# A helical minibinder against an Intestinimonas nucleoside-triphosphatase

A surface rich in alanine, glycine and proline, with scattered charged residues, offers few large side chains to grip. That is the problem posed by this site on a nucleoside-triphosphatase from Intestinimonas, approached here with an 83-residue minibinder. The structures are computer models, and every binding outcome is a prediction drawn from them, not a measurement.

Target sequence: MGKSTALDRTVELLGVWPGGFRTGFAPDRTRLCLWPAWERPDWSEACTVARLADGRLTGDPAAFDRLGPAILRESLSWARLLVLDELGWLEAGAPAFQGAVRAFLAGPVPVLGVVKPPHERRGTWLEGLVDTPGGTLVEVDLDNRSNLPAFLATRLRAALGPGEITGELGNEP

Starting binder sequence: NLKKFYKIKKKVLEEYLENFKKIFKKLRKEFNETLKELKKKGASKETIEDFEELPGGLQALFPKKYQYYKKELKEVKKKLKKQ

Here is the predicted structure of the unmutated complex.
């Protein structure tokens, strides 16, 4: 798909440590994990938000509700940019996760997020999410994916302010 | 190029300032509604505590960001008009 690669390049071009979270499958490929975007992937059981069993990927709403608000709360004290990668259906039963995400999308901190396409969002908690004021939706396709990181970085840099970018490059991920 | 950067920055700043009060009001309402749901469904104490801290933290950021964006928009307009 390439969405996470475009996101990674956008953050690299901006040169800031993002708040927010990322998701990915653990090396065993049976667990989907969610971890702070400013840290290396964490494959522990504590970061597991979904499990693949018998060909079915089943989310754990309690894990989403525990991890999302905690990570986003920690982001508040320092983050000038939030990364939310990726928002999908697995969070459907997790109201604190959903509420925290909606609050940050409505809040003053710029957000760079990855969401499912429009037809996959209909009828889910994702419906209407990209209509949050101040948001910009850009679909990744074969025609724009090589230029997308520079475009997104330009829009986000305008929102960040010059001094904030300079001060953040010294920190470790 | 520099001119295009300032045009983009102007648009972003105007969007933030235009929607500022609506965003803040909607945030408060949505937090209160979600908190009721969490308590009704028996969410863990830790989850409720982490969620409850979000409104205060976000609220504290709005005044500082609003004044910063307002100042920045004024400067961007000066740079675009002096050309």
């Amino acid at each position: 798909m390439g969405k996470s690669t475009a996101l990674d390049r956008t953050v690299e071009l901006l040169g800031v440590w993002p708040g927010g979270f990322r998701t990915g499958f653990a090396p065993d490929r049976t667990r989907l994990c969610l971890w702070p975007a400013w840290e290396r992937p964490d494959w522990s059981e504590a970061c597991t938000v979904a499990r693949l069993a018998d060909g079915r990927l089943t989310g754990d709403p309690a894990a989403f509700d525990r991890l999302g608000p905690a990570i986003l709360r920690e982001s508040l004290s320092w983050a000038r940019l939030l990364v939310l990668d990726e928002l999908g259906w697995l969070e459907a039963g997790a109201p604190a996760f959903q509420g925290a995400v909606r609050a940050f999308l409505a809040g003053p901190v710029p957000v760079l997020g990855v969401v499912k396409p429009p037809h996959e969002r209909r009828g889910t908690w994702l419906e209407g999410l990209v209509d949050t004021p101040g948001g910009t939706l850009v679909e990744v396709d074969l025609d724009n994916r090589s230029n997308l990181p520079a475009f997104l970085a330009t829009r986000l840099r305008a929102a960040l302010g010059p001094g904030e970018i300079t001060g953040e490059l010294g920190n470790e991920p | 190029n520099l001119k295009k950067f300032y045009k983009i920055k102007k648009k972003v700043l105007e969007e933030y300032l235009e929607n500022f009060k609506k965003i803040f009001k909607k945030l408060r309402k949505e937090f209160n509604e979600t908190l009721k749901e969490l308590k009704k469904k028996g969410a863990s104490k830790e989850t409720i505590e982490d969620f409850e801290e979000l409104p205060g933290g976000l609220q504290a950021l709005f005044p500082k960001k609003y004044q910063y964006y307002k100042k920045e928009l004024k400067e961007v307009k000066k740079k675009l008009k002096k050309q």

Each variant is built on the incumbent, the best design so far, and compared with it. Mutations are always in the binder.

## Along the two binder helices

K9R changes a helix 1 lysine whose contacts are unknown, because the starting design has no reliable placement on the target. The variant is predicted to preserve affinity. It keeps the positive charge, still lacks a dependable pose, and is not retained.

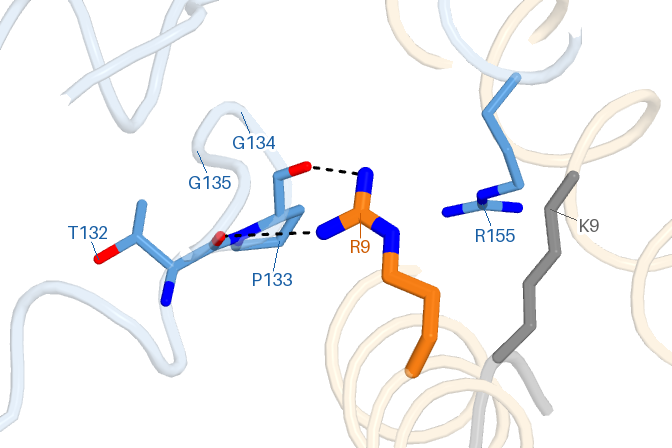
K9R near target Pro133, Gly134 and Arg155, with the old binder overlaid on the new pose, the old side chain gray, the new one orange and the target blue. Dashes in these pictures mark polar contacts in a single prediction; the discussion ignores those that don't recur across predictions.

V12F+T47D enlarges a side chain on helix 1 and adds a charge on helix 2, neither at a position with known partners. Predicted binding goes down. The pose remains uncertain, so contacts cannot explain the drop or assign it to either mutation.

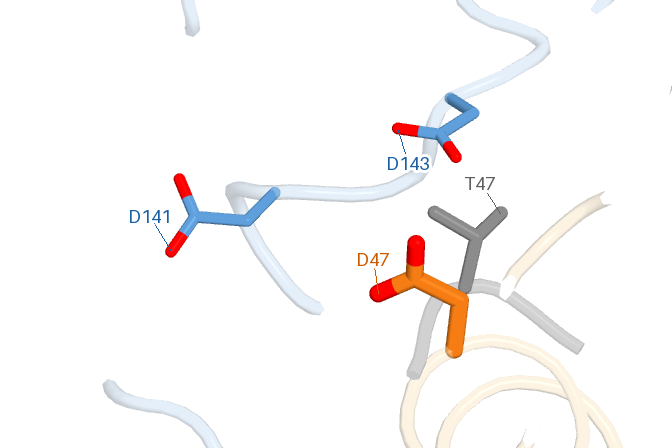
T47D near target Asp141 and Asp143, with the old binder overlaid on the new pose.

Consider V12Y, which replaces the same unplaced valine and tends to leave modelled binding alone. The added ring does not settle the pose, and the incumbent stays.

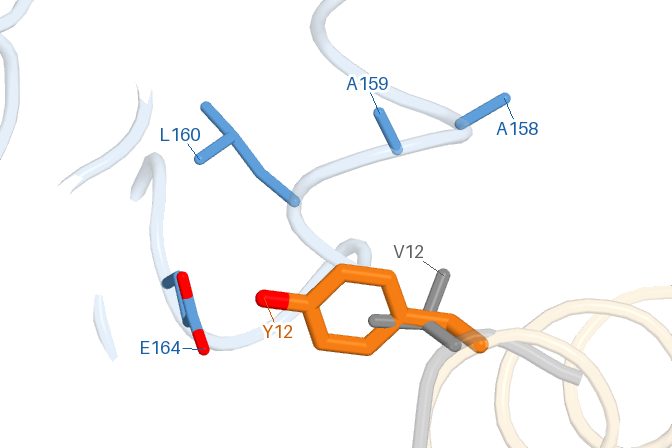
V12Y near target Ala158, Ala159 and Leu160, with the old binder overlaid on the new pose.

V12I+Y68L puts aliphatic residues at two positions without established contacts, one on each helix. Affinity is predicted to hold level. Again no trustworthy pose emerges, and neither mutation is kept.

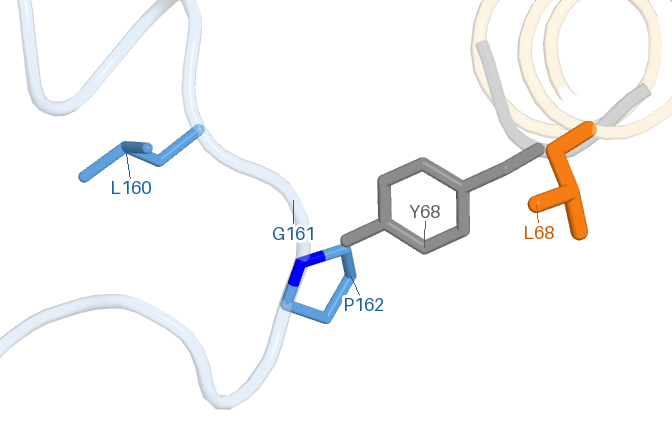
Y68L near target Leu160, Gly161 and Pro162.

K65Y replaces a helix 2 lysine, also without known partners, by an aromatic residue. Predicted binding goes up sharply, and this variant becomes the incumbent. The binder now has a credible pose, with Tyr65 against target Pro108 and Gly161. A flat ring probably covers these loop residues better than a flexible, charged chain can.

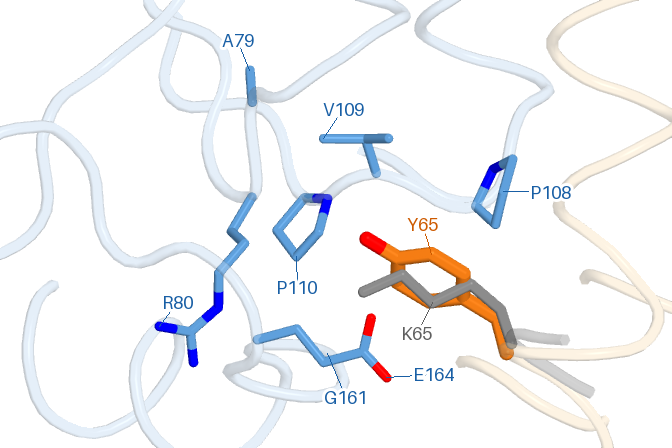
K65Y among target Pro108, Val109, Pro110 and Gly161.

## The target's Ala103 helix and Pro108 loop

Consider E30I, at a helix 1 glutamate that only grazes target Arg102. It tends to improve modelled binding and is carried forward. Ile30 lies against Gly99, Arg102 and Ala103, plausibly filling the room that glycine and alanine leave on a helix surface. Binder Phe5 also reaches Ala158, and binder Thr34 reaches Gly99. These gains seem to outweigh the contacts that binder Ile23, Thr47 and Asp50 lose with Ala106, Asp65 and Pro69, respectively.

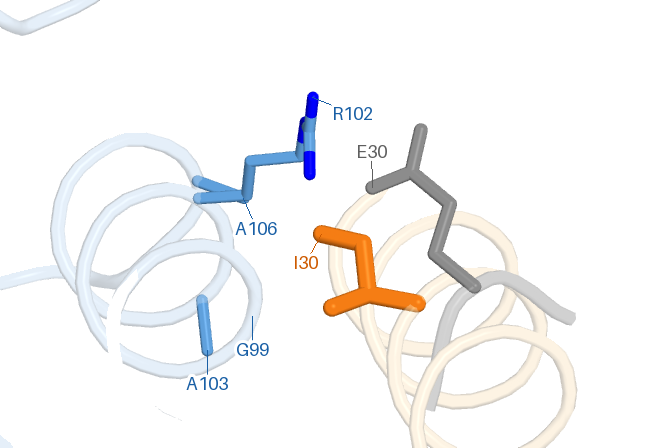
E30I beside target Gly99, Arg102, Ala103 and Ala106.

L61N changes a helix 2 leucine that rests on target Pro108. It is predicted to reduce affinity greatly. Asn61 leaves the proline and merely brushes Leu76, suggesting that an amide is a poor substitute in this nonpolar spot. Binder Tyr69 gains a hydrogen bond to the Pro108 backbone and a contact with Gly161, but the variant is discarded.

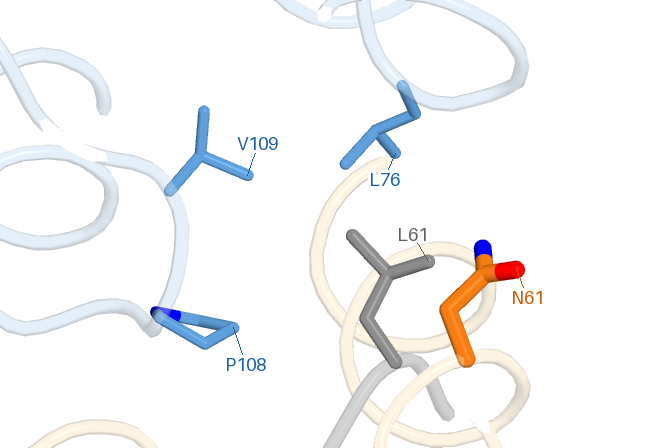
L61N beside target Leu76, Pro108 and Val109.

## From target Ala158 to Gly107

K9M removes the charge from a helix 1 lysine that now leans on target Ala158. Predicted binding goes down steeply. Met9 keeps that contact, so the local packing does not explain the result. Nearby, binder Phe5 loses Ala158, Val12 loses Ala159, and Glu15 loses its salt bridge to target Arg155. This stretch of helix may sit less well without the charge, although the neutral K9R, tested without a reliable pose, cannot confirm that.

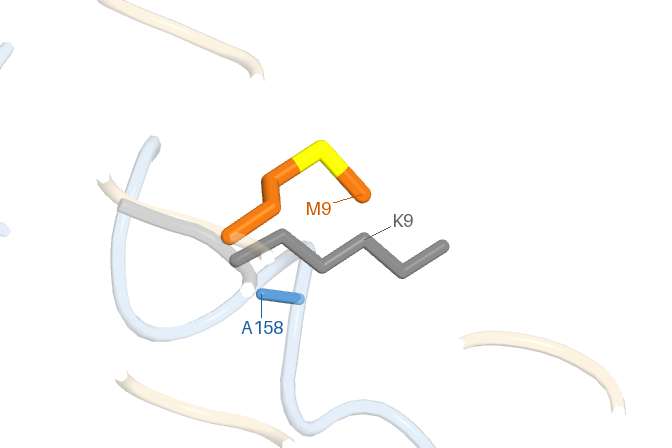
K9M beside target Ala158.

Consider F20L+F62A, which shrinks two phenylalanines: Phe20 on helix 1 sits against target Pro108, while Phe62 on helix 2 has no lasting target contact. The pair tends to improve modelled binding and joins the incumbent. Leu20 still covers Pro108, and Ala62 just reaches it. Binder Thr47 regains Asp65 and binder Asp50 meets Pro69 and Ala70, while Phe5 lets go of Ala158. Less bulk may let the helices settle more evenly, but neither mutation can be credited alone.

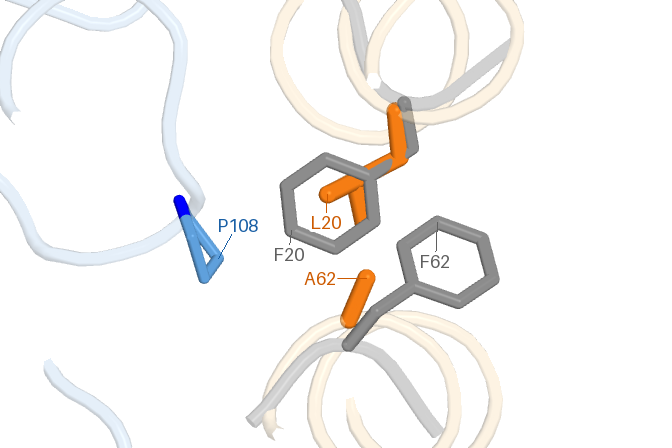
F20L+F62A around target Pro108.

I23R replaces a helix 1 isoleucine lying on target Gly107. Compared with the incumbent, it is predicted to reduce affinity severely. Yet Arg23 hydrogen-bonds to the Gly107 backbone and touches Ala106, Thr132 and Pro133. Elsewhere contacts are traded: binder Lys22 gains Pro133, for example, while Lys26 loses Ala106 and both Lys64 and Tyr65 lose Ile165. Partly burying a long, charged side chain may cost more than its new interactions repay.

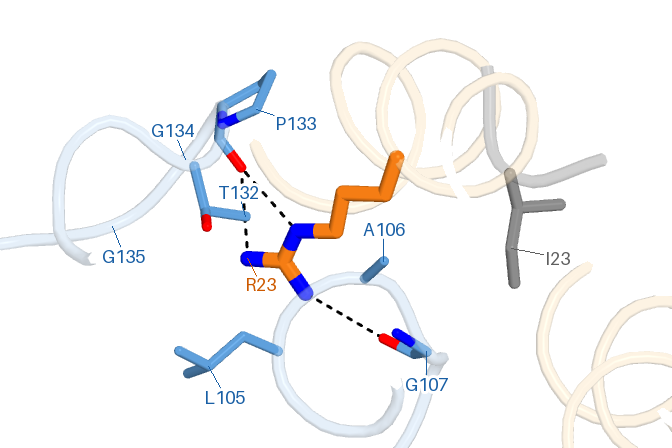
I23R among target Ala106, Gly107, Thr132 and Pro133.

K4E reverses the charge of a helix 1 lysine that makes no persistent contact with the target. Predicted binding stays put, and so does the incumbent. Glu4 also stays off the target, which probably explains the tolerance. A distant salt bridge appears between binder Lys41 and target Asp65 without evident benefit.

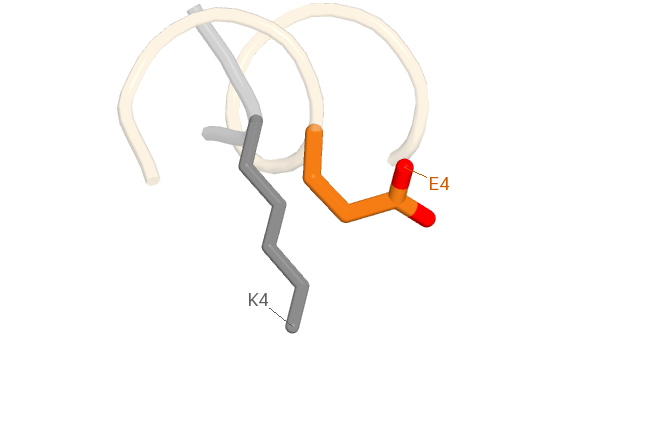
K4E, with no target residue close enough to be drawn.

Consider I23R+G57L, which changes the isoleucine on target Gly107 and a helix 2 glycine that skims target Leu76. It tends to worsen modelled binding markedly. Arg23 makes the same contacts as it does alone, and Leu57 packs against Arg73 and Leu76. Binder Tyr16 gains a hydrogen bond to the Pro108 backbone but loses Ala159. The arginine could account for the drop, leaving the worth of Leu57 unresolved.

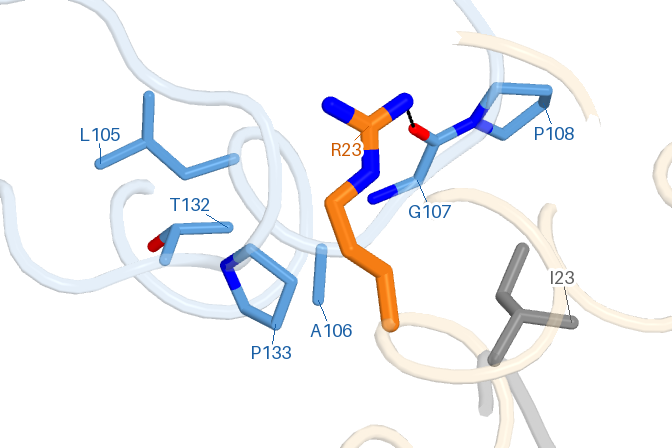
I23R, in I23R+G57L, beside target Ala106, Gly107, Thr132 and Pro133.

I23R+L61N pairs the change over Gly107 with one at Leu61, which in this incumbent lightly touches target Leu76, Pro108, Val109, Ile165 and Thr166. Affinity is predicted to fall greatly. Arg23 hydrogen-bonds to the backbones of Leu105 and Gly107, while Asn61 keeps only a faint touch on Leu76. Each mutation also fares badly alone, so both may contribute.

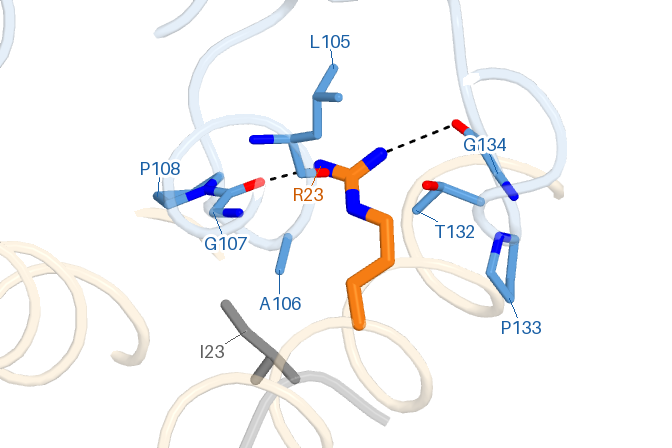
I23R, in I23R+L61N, beside target Leu105, Gly107 and Pro133.

V12I+I23R alters the valine packed against target Arg155, Ala158 and Ala159, along with the isoleucine on Gly107. Predicted binding goes far down. Arg23 again bonds to the Leu105 and Gly107 backbones. Ile12 retains only Arg155, the Glu15 salt bridge disappears, and binder Tyr16 trades Pro110 and Ala159 for Pro108. Isoleucine may fit less snugly than valine, but the arginine prevents a separate verdict.

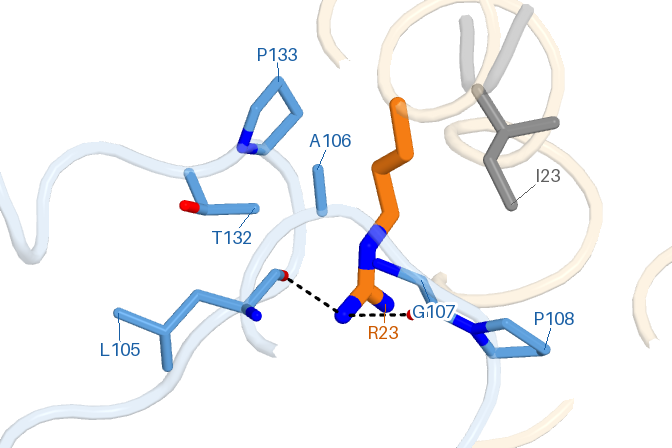
I23R, in V12I+I23R, beside target Leu105, Ala106, Gly107 and Pro133.

## Binder helix 2 from Thr47 to Pro55

Consider T47H, at a threonine that rests on target Asp65. It tends to worsen modelled binding by a wide margin. His47 finds no stable partner and the pose shifts, with binder Asp50 leaving Pro69 and Ala70 and Phe51 leaving Ala100. The ring may be too bulky for this end of the interface.

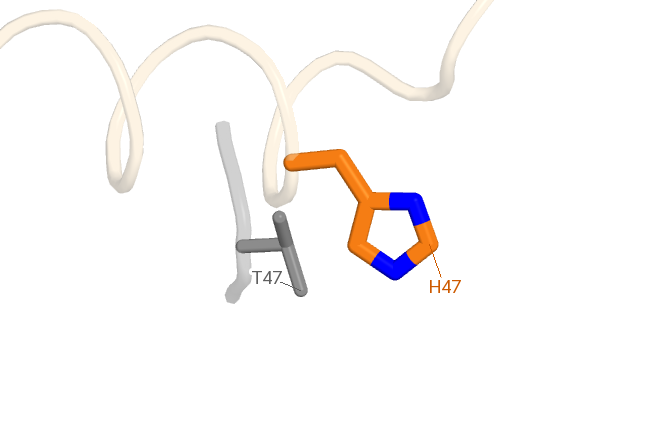
T47H, with the old binder overlaid on the new pose and no target residue close enough to be drawn.

P55M replaces a proline that has no regular contact with the target. It is predicted to preserve affinity and is not adopted. Met55 reaches Ala103 and binder Leu54 gains Pro69, perhaps offsetting the loss of the Thr47 and Asp50 contacts. Since those contacts vanish here at no net cost, their loss alone probably does not explain T47H.

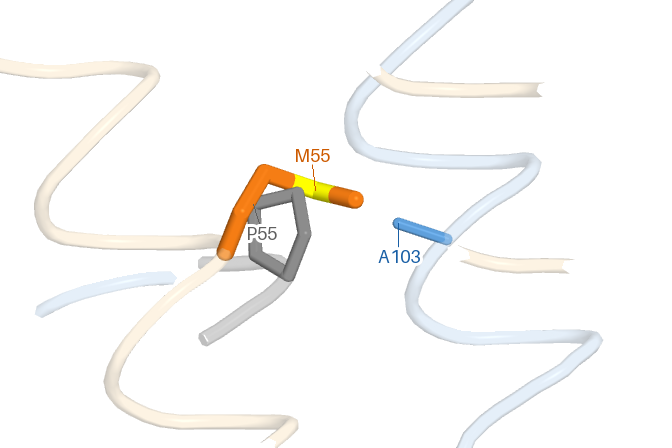
P55M beside target Ala103.

## The whole interface

The best design is F20L+E30I+F62A+K65Y. It has a confidently modelled interface and is predicted to bind far better than the starting design.

Final binder sequence: NLKKFYKIKKKVLEEYLENLKKIFKKLRKIFNETLKELKKKGASKETIEDFEELPGGLQALAPKYYQYYKKELKEVKKKLKKQ

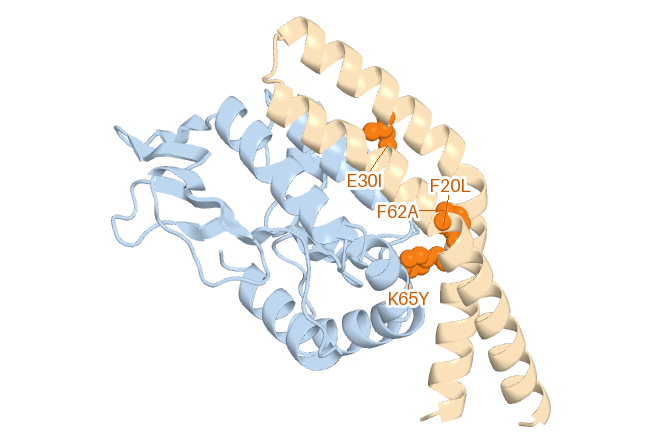
The final complex, with the target pale blue, the binder pale orange and the side chains that differ from the start as orange spheres.

The predictions favor a binder that covers this target's small residues and loops with well-fitted nonpolar side chains. The best evidence is for an aromatic residue at binder position 65, where tyrosine ends up against target Pro108, Val109 and Ile165, and for a branched hydrophobic residue at 30, over Gly99 and Ala103. Ile23 suits Gly107, Leu61 suits the patch around Pro108, and Leu20 with Ala62 is favored as a pair.

In the final model, binder Val12 and Tyr16 cover target Ala159, while Phe51, Leu54 and Leu58 cover the surface formed by Ala100, Phe104 and Leu76. Salt bridges join binder Glu15 to target Arg155 and binder Glu53 to target Arg73. These positions are supported mainly by modelled contacts, since none is mutated alone in a settled pose.

The predictions favor keeping lysine over methionine at 9 and threonine over histidine at 47. They argue against asparagine at 61 and against arginine at 23, despite the hydrogen bonds that the arginine makes to the target backbone.